Client: How does an antibody grip a surface that mixes charged side chains, small polar ones and a few exposed hydrophobic groups? My target is a lipoyl-binding domain-containing protein from Alphaproteobacteria.

Target: MKIRVKVPKLGLTIEEVTLSSWEKNEGDSVAADEVIATVEGDKANFEVVSPAAGRLLQRVANVGDLVPIGGEIAIVEIG

Starting antibody Fv: VH: QVQLVQSGAEVKKPGASVKVSCKASGYTFKRYDIHWVRQAPGQGLEWMGNIFYQAGYTNYAEKFKNRVTMTRDTSISTAYMELSRLRSDDTAVYYCARKEHGTPDVYWGQGTLVTVSS VL: DIVMTQSPLSLPVTPGEPASISCRSSQNLQNSNGVNGLEWYLQKPGQSPQLLIYKGSNRASGVPDRFSGSGSGTDFTLKISRVEAEDVGVYYCFQNYDVPFTFGQGTKVEIK

Folding the sequences together gives this model.
Amino acid sequence: MKIRVKVPKLGLTIEEVTLSSWEKNEGDSVAADEVIATVEGDKANFEVVSPAAGRLLQRVANVGDLVPIGGEIAIVEIG
Amino acid sequence: QVQLVQSGAEVKKPGASVKVSCKASGYTFKRYDIHWVRQAPGQGLEWMGNIFYQAGYTNYAEKFKNRVTMTRDTSISTAYMELSRLRSDDTAVYYCARKEHGTPDVYWGQGTLVTVSS
Amino acid sequence: DIVMTQSPLSLPVTPGEPASISCRSSQNLQNSNGVNGLEWYLQKPGQSPQLLIYKGSNRASGVPDRFSGSGSGTDFTLKISRVEAEDVGVYYCFQNYDVPFTFGQGTKVEIK
């Protein structure tokens, strides 16, 4: 089963973020709520977490990419 | 259109610190990150780290991460790289490069020669 | 860290002839959308570097069409279809796939 990890809503005015770093590599095991990426909003950095335990299957965005709120950044494989 | 002007050449003694500035001129705020790249005499380019302009997130190459600090002052459109505990093999030209987000544009500063000698 | 290995390191050329520079990465630079985190830069003598190619194969604005980038994943090539005197300098591949970002060693292109 695959879960698409998306940039969460981060406040009233933030419409897009920049991916500033990956904390996990493709193939790594991840726990539920484990940080997998850091994104930059307008004035602050935010952590994007895996919603479930599994394996980071794919990194969809690169560091430096603009990603809209709700945009996909990763795929996590469960089970 | 965007120009990056770096601070002037510096001569330092071993053990000192240096802080190089990189000021953007020309234009309108956009989302970007500033990279610092150095080049020792007769050598290749070496990536040191970057700083994301909006919120100041930094990534450092392992070689430098406990001697380098990258900051920016958004009120004057200026990024800074400070390298501490200098040694002779830190002698290099230090470049800043501005990488735009959303376009492929990259702008380079003119370079700052830092000479470390006793 | 991703190691970037260029070959050759020195490339003497005759004007009007083609040139080819290889860059190999220690890790795959292609993301799941097919985007390669690979750039090529030229540093002419006495100048700051300038971007030639981004995402493996796209020419930057103002770069002549005699420059082309190809390859994906771990093997990339920069080609100059007909070398001109103004193409002299050191060419670097650079990966921006994963932090820390890394340059290749450089390939010095010079007129023989």
């Amino acid at each position: 089963m695959k879960i698409r990890v998306k940039v969460p809503k981060l406040g009233l005015t933030i419409e897009e973020v920049t991916l500033s770093s990956w904390e996990k590599n493709e193939g790594d095991s991840v726990a539920a709520d484990e940080v997998i990426a850091t994104v930059e909003g307008d004035k602050a950095n935010f952590e994007v977490v895996s919603p479930a335990a599994g394996r980071l299957l794919q990194r969809v965005a690169n560091v430096g990419d603009l990603v809209p709120i709700g945009g996909e950044i990763a795929i996590v494989e469960i089970g | 259109q965007v120009q990056l002007v770096q601070s002037g050449a510096e001569v330092k003694k071993p053990g000192a610190s240096v802080k190089v500035s990189c000021k953007a001129s020309g234009y309108t705020f956009k989302r970007y990150d500033i990279h610092w790249v150095r080049q020792a005499p007769g050598q290749g380019l070496e990536w040191m780290g970057n700083i994301f302009y909006q919120a100041g997130y930094t990534n450092y190459a392992e070689k430098f991460k406990n001697r380098v600090t990258m900051t920016r002052d958004t009120s004057i459109s200026t990024a800074y790289m400070e390298l501490s505990r200098l040694r002779s093999d830190d002698t290099a030209v230090y470049y800043c490069a501005r990488k735009e987000h959303g376009t492929p544009d990259v702008y380079w500063g003119q370079g700052t020669l830092v000479t470390v000698s006793s | 860290d991703i190691v970037m290995t260029q070959s050759p390191l020195s490339l003497p050329v005759t004007p009007g002839e083609p040139a080819s520079i290889s860059c190999r990465s220690s890790q795959n630079l292609q993301n799941s959308n097919g985007v390669n985190g690979l750039e090529w830069y030229l540093q002419k003598p006495g100048q700051s570097p300038q971007l030639l190619i981004y995402k493996g194969s796209n020419r930057a604005s103002g770069v002549p069409d005699r420059f082309s980038g190809s390859g994906s994943g771990t093997d990339f090539t920069l080609k100059i279809s007909r070398v001109e005197a103004e193409d002299v300098g050191v060419y670097y591949c650079f990966q921006n796939y994963d932090v820390p970002f890394t340059f290749g060693q450089g390939t010095k292109v010079e007129i023989k």

Consultant: It has to cover the hydrophobic groups while giving buried polar groups new partners. Every structure and binding effect here is computed, not measured. Numbering runs sequentially along each chain.

Client: Heavy-chain F52 rests on target T18, S20, E40 and V63. Heavy-chain Y57 lies against S20, T38 and N45 and hydrogen-bonds to S21. Should F52L with Y57R be avoided?

Consultant: Yes, predicted binding drops sharply, with no reliable placement on the target. Losing both rings probably removes broad, flat contact surfaces.

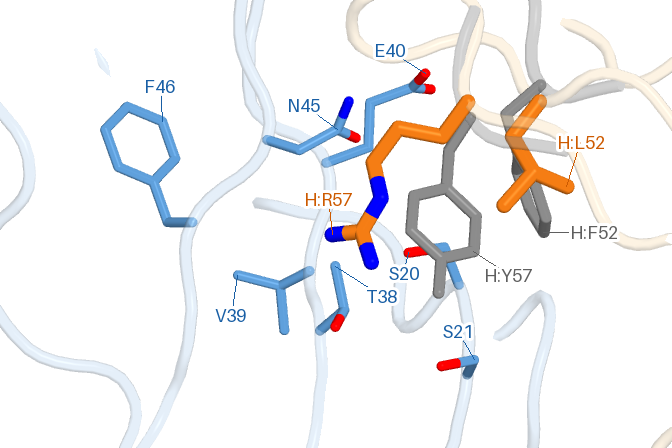
Heavy-chain F52L and Y57R, overlaid on the earlier pose near target S20, S21, E40 and N45, with old side chains gray, new ones orange and target residues blue. Here and below, any dashes link polar atoms that lie close in one sampled model; the text goes by what most predictions agree on, which may be fewer bonds.

Client: Heavy-chain Q54 leans on target E40. What would you expect from heavy-chain Q54W with F52V?

Consultant: Expect much weaker binding, with no clear pose. Valine may be too short to replace the ring, or tryptophan too bulky.

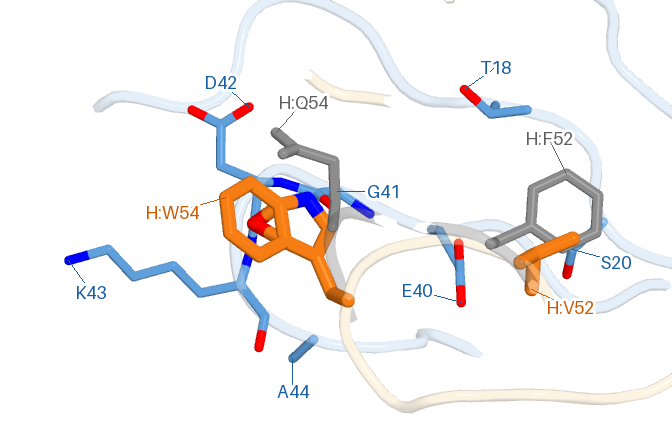
Heavy-chain Q54W and F52V near target T18, S20, E40 and D42.

Client: Light-chain V35 grazes target N62. Does light-chain V35L with heavy-chain Y57D at least match the starting design?

Consultant: No, it is predicted to fall far short, and its placement is uncertain. I suspect aspartate, which cannot cover the tyrosine's patch.

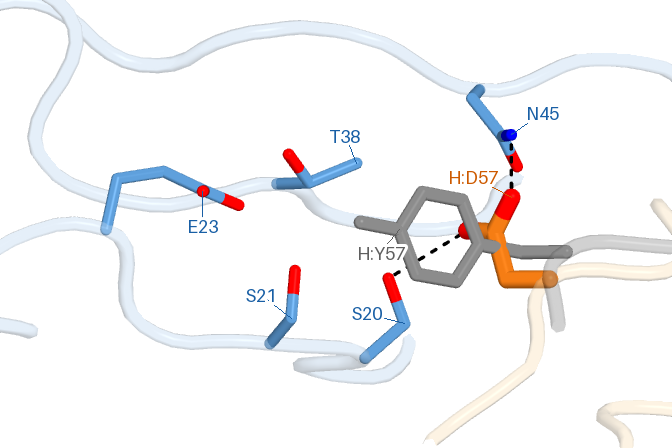
Heavy-chain Y57D near target S20, S21, T38 and N45.

Client: Heavy-chain A55 touches target A44 and E40, its backbone hydrogen-bonding to the latter. True or false: with heavy-chain A55H and Y57H, the antibody binds less well.

Consultant: True, far less well in the prediction, which finds no convincing pose. Histidine may crowd the alanine's space or poorly replace the larger tyrosine.

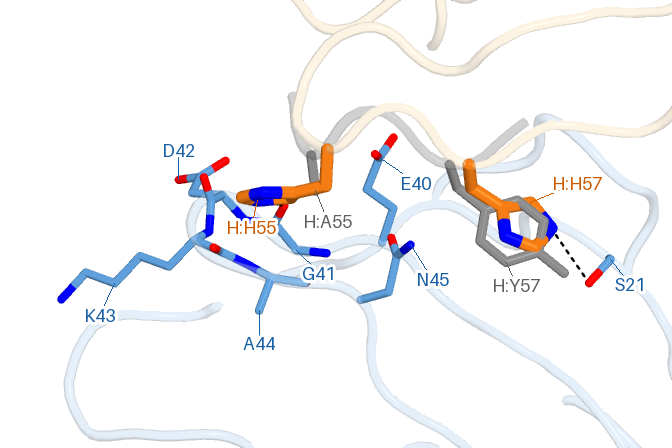
Heavy-chain A55H and Y57H near target S21, E40, A44 and N45.

Client: Light-chain N96 has no steady target contact. Does light-chain N96V with heavy-chain Q54N damage the interface?

Consultant: Yes, predicted binding suffers badly, leaving no trustworthy pose. Asparagine may not reach target E40, though the contacts hardly explain so large a loss.

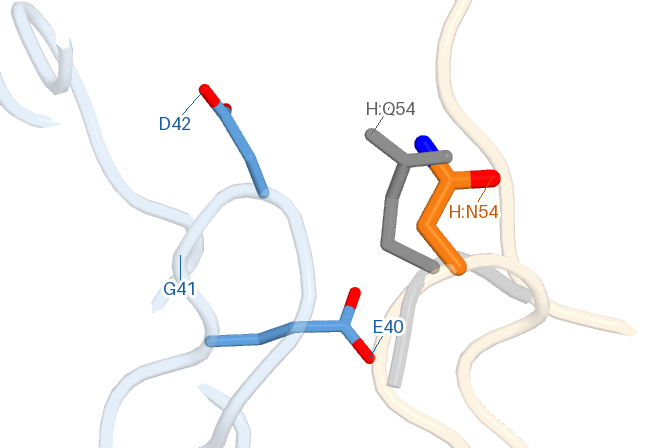
Heavy-chain Q54N, overlaid on the earlier pose near target E40, G41 and D42.

Client: Light-chain N33 just brushes target V60. Should light-chain N33V with N96M be avoided?

Consultant: Yes, modelled binding drops steeply and the pose is unresolved. Such slight contacts don't explain it; the asparagines may help shape their loops.

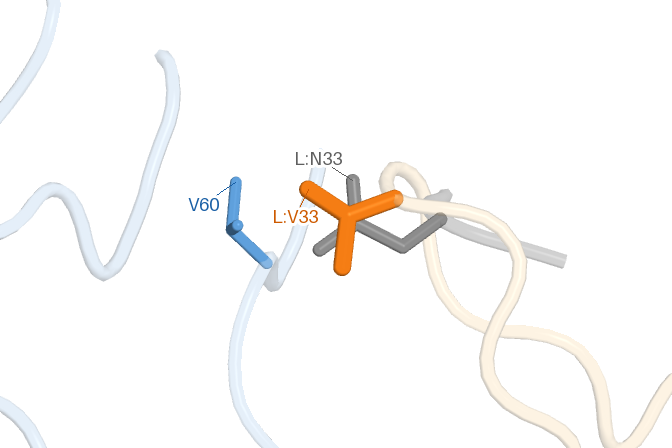
Light-chain N33V beside target V60.

Client: Light-chain D98 forms a salt bridge with target R59. What would you expect from light-chain D98G with heavy-chain F52M?

Consultant: Expect far weaker binding, without a dependable pose. A charge pair and a rigid ring disappear together, and either could matter.

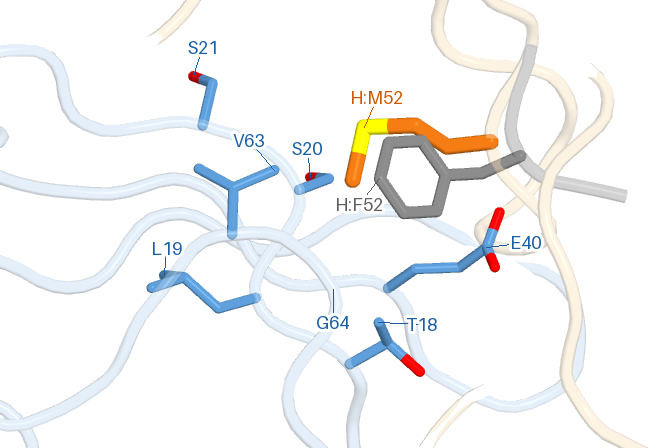
Heavy-chain F52M, overlaid on the earlier pose near target T18, S20, E40 and V63.

Client: Light-chain G37 makes no lasting target contact. Does light-chain G37V with heavy-chain Q54R, changing the glutamine against target E40, match the start?

Consultant: Yes, and it is predicted to surpass it, becoming the best design so far. Heavy-chain R54 lies along target E40 and D42, with a backbone hydrogen bond to E40 and a salt bridge to D42. Light-chain V37 grazes target N62. Added coverage of the acidic patch may help, though neither mutation is isolated.

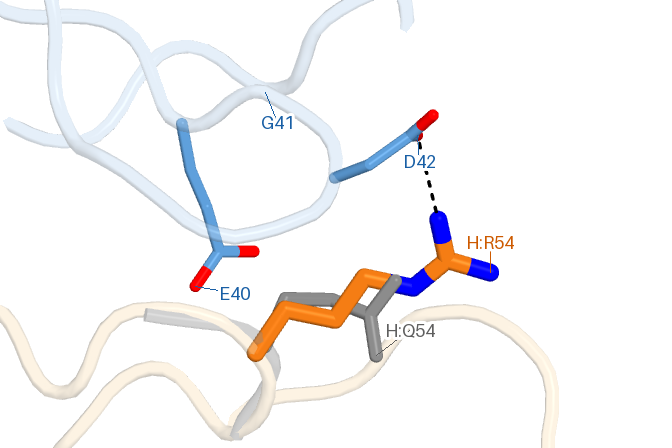
Heavy-chain Q54R near target E40, G41 and D42.

Client: From that design, light-chain S32 touches target Q58 and hydrogen-bonds to R59's backbone, while light-chain F101 rests on target V63. True or false: S32L with F101W binds less well.

Consultant: True, predicted binding is far worse, with no settled pose. Both side chains grow, perhaps beyond the available room.

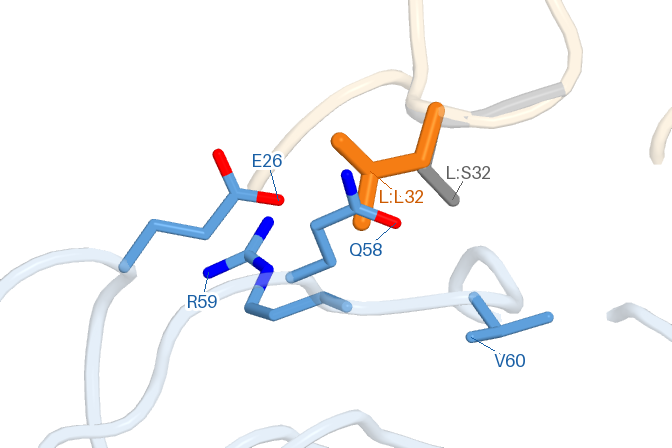
Light-chain S32L, overlaid on the earlier pose near target Q58, R59 and V60.

Client: Does light-chain D98T with F101L, changing the partners of target R59 and V63, damage the interface?

Consultant: Yes, computed binding suffers greatly. Light-chain T98 hydrogen-bonds to R59 in place of the salt bridge, and L101 loses steady target contact. Both charge pairing and hydrophobic cover probably count.

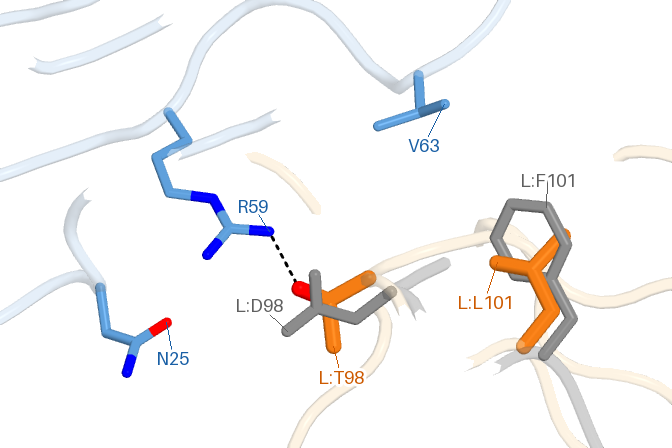
Light-chain D98T and F101L near target N25, R59 and V63.

Client: Heavy-chain H101 sits against target T18, G64 and L66, and heavy-chain Y57 now also hydrogen-bonds to target E23. Should H101R with Y57E be avoided?

Consultant: Yes, predicted binding falls heavily, and no pose stands out. Glutamate would sacrifice the ring and may repel E23; arginine may also fit poorly.

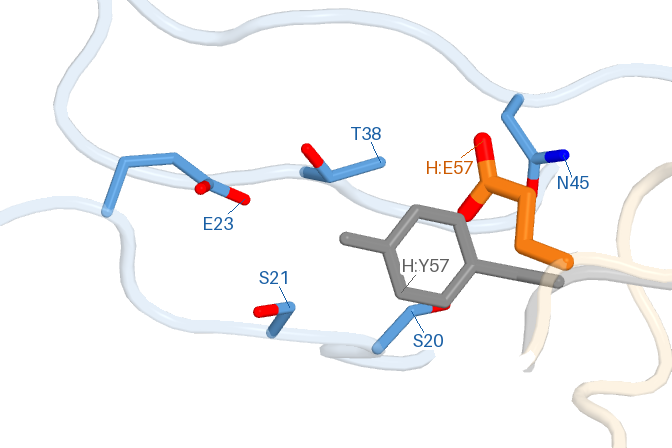
Heavy-chain Y57E, overlaid on the earlier pose near target S21, E23, T38 and N45.

Client: Light-chain S32 meets target Q58 and R59, while light-chain V35 now has no steady contact. What would you expect from S32G with V35T?

Consultant: Expect stronger binding, making this the best design so far. Light-chain G32 hydrogen-bonds to target R59 backbone to backbone, while T35 makes no steady contact. Heavy-chain F52 gains target L19, E40 and G64. Glycine may let the loop settle closer, though threonine could contribute.

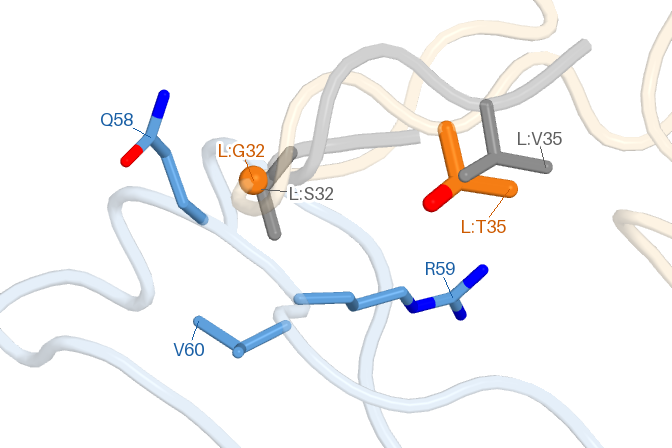
Light-chain S32G and V35T near target Q58, R59 and V60.

Client: Building on that, does heavy-chain F52R with light-chain D98H, replacing that ring and the partner of target R59, at least hold level?

Consultant: No, it is predicted to fall well short, without a credible pose. Arginine probably suits the partly hydrophobic patch poorly, and histidine lacks the negative charge.

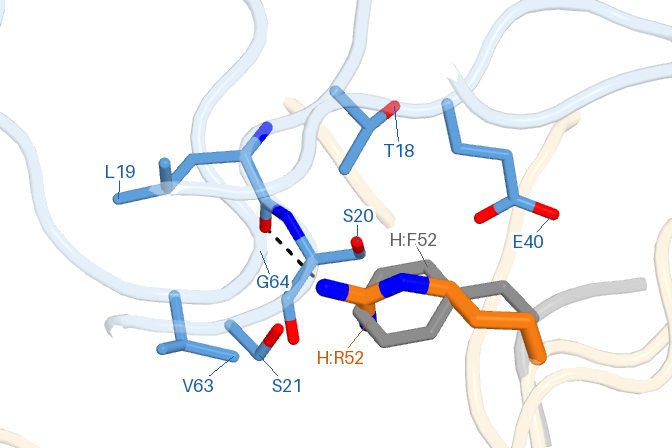
Heavy-chain F52R near target T18, L19, S20, E40 and V63.

Client: True or false: heavy-chain F52R with Y57D, replacing both rings around target S20, binds less well.

Consultant: True, modelled binding is much weaker and the placement unclear. Charged groups seem poor substitutes for aromatic surface here.

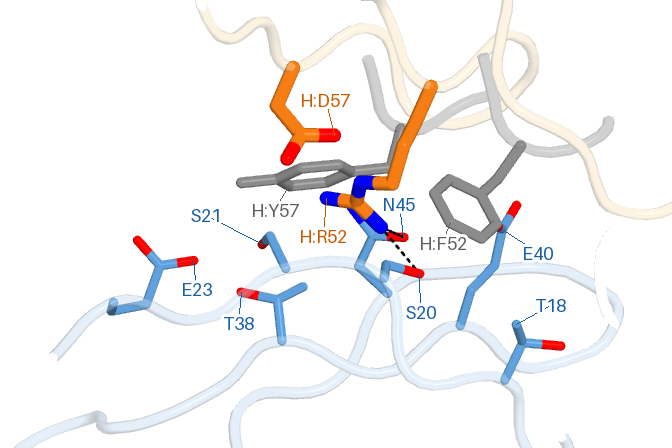
Heavy-chain F52R and Y57D near target T18, S20, S21 and E40.

Client: Heavy-chain R54 pairs with target D42, and light-chain V37 now rests on target N62. Does R54L with V37T damage the interface?

Consultant: No, predicted binding holds about level, so the best design so far stands. Heavy-chain L54 keeps the backbone hydrogen bond and the packing on target E40 and D42; light-chain T37 still meets N62. The salt bridge appears dispensable, suggesting that fit matters more than charge here.

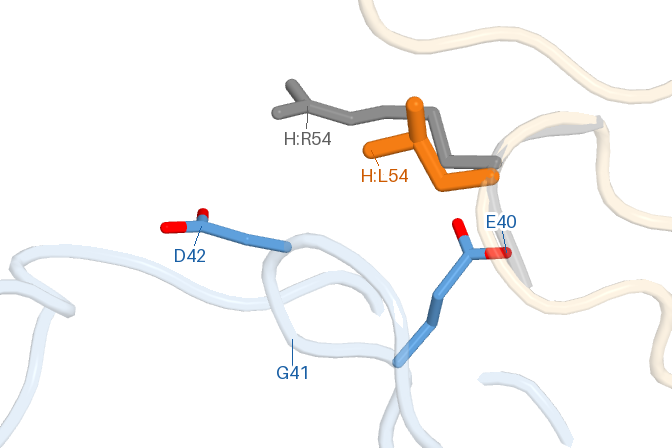
Heavy-chain R54L near target E40, G41 and D42.

Client: Light-chain Q30 has no steady contact, and light-chain N96 now skims target V63. Should Q30L with N96T be avoided?

Consultant: No, it boosts predicted binding and becomes the best design so far. Light-chain L30 brushes target Q58, T96 brushes N62, and light-chain Y97 gains packing on target E26. These modest contacts explain little; the loops may be better positioned.

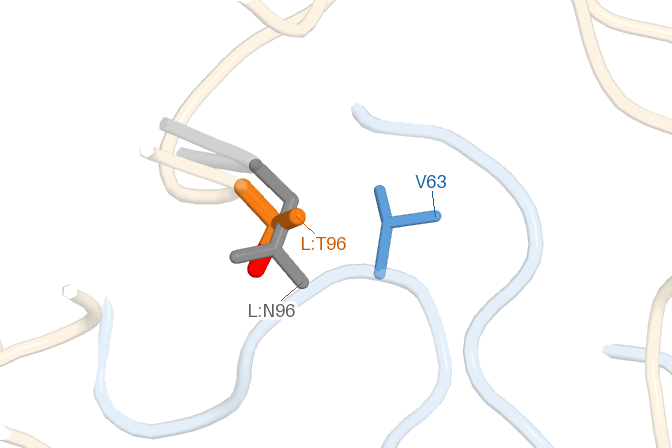
Light-chain N96T near target V63.

Client: In that design, light-chain Y97 also hydrogen-bonds to target E26, and heavy-chain Y53 grazes target E40. What would you expect from Y97L with Y53L?

Consultant: Expect weaker binding. Heavy-chain L53 still grazes E40, but light-chain L97 leaves E26 and only skims target R59 and N62. Losing the tyrosine's ring and hydroxyl there is the likelier cause.

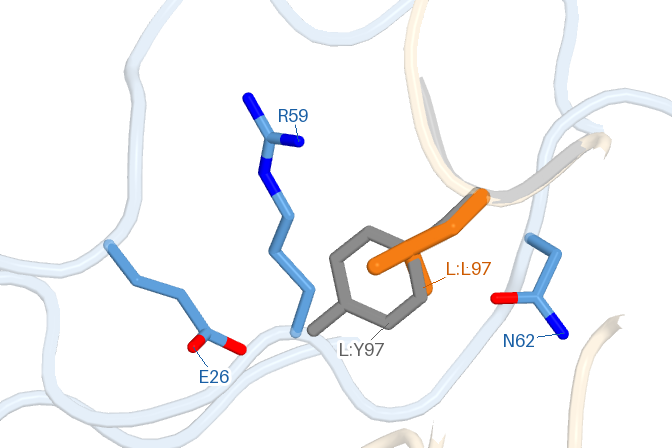
Light-chain Y97L near target E26, R59 and N62.

Client: Which design is best overall?

Consultant: The one carrying heavy-chain Q54R and light-chain Q30L, S32G, V35T, G37V and N96T. It is predicted to bind far better than the start, with a confidently modelled interface.

Its sequence: VH: QVQLVQSGAEVKKPGASVKVSCKASGYTFKRYDIHWVRQAPGQGLEWMGNIFYRAGYTNYAEKFKNRVTMTRDTSISTAYMELSRLRSDDTAVYYCARKEHGTPDVYWGQGTLVTVSS VL: DIVMTQSPLSLPVTPGEPASISCRSSQNLLNGNGTNVLEWYLQKPGQSPQLLIYKGSNRASGVPDRFSGSGSGTDFTLKISRVEAEDVGVYYCFQTYDVPFTFGQGTKVEIK

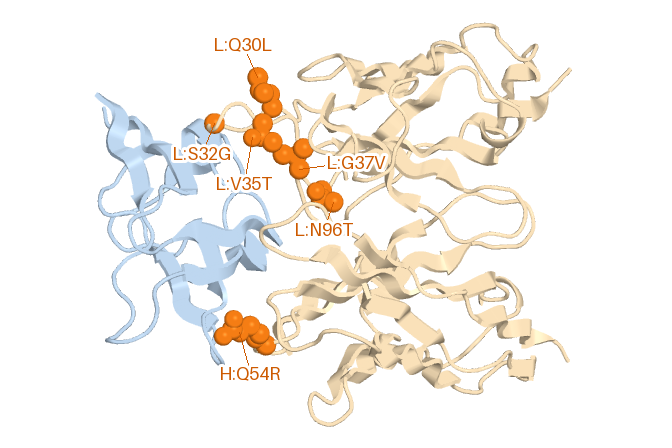
The final complex, with the target pale blue, the antibody pale orange and changed side chains as orange spheres.

Client: So what does this target want?

Consultant: On the heavy chain, the predictions favor aromatic F52 and Y57 over the target's T18, S20, S21 and V63, small A55 beside target A44, and arginine or leucine at 54 along target E40 and D42. Heavy-chain R31 pairs with target E16 and D42, and H101 hydrogen-bonds to target T18.

On the light chain, they favor glycine at 32 against target R59's backbone, acidic D98 for its charge, Y97 for target E26, and F101 over target V63.

They argue against replacing those rings, removing light-chain D98's charge, or adding bulk at heavy-chain 55 or light-chain 32. Since the mutations come in pairs, each single-position preference remains an inference.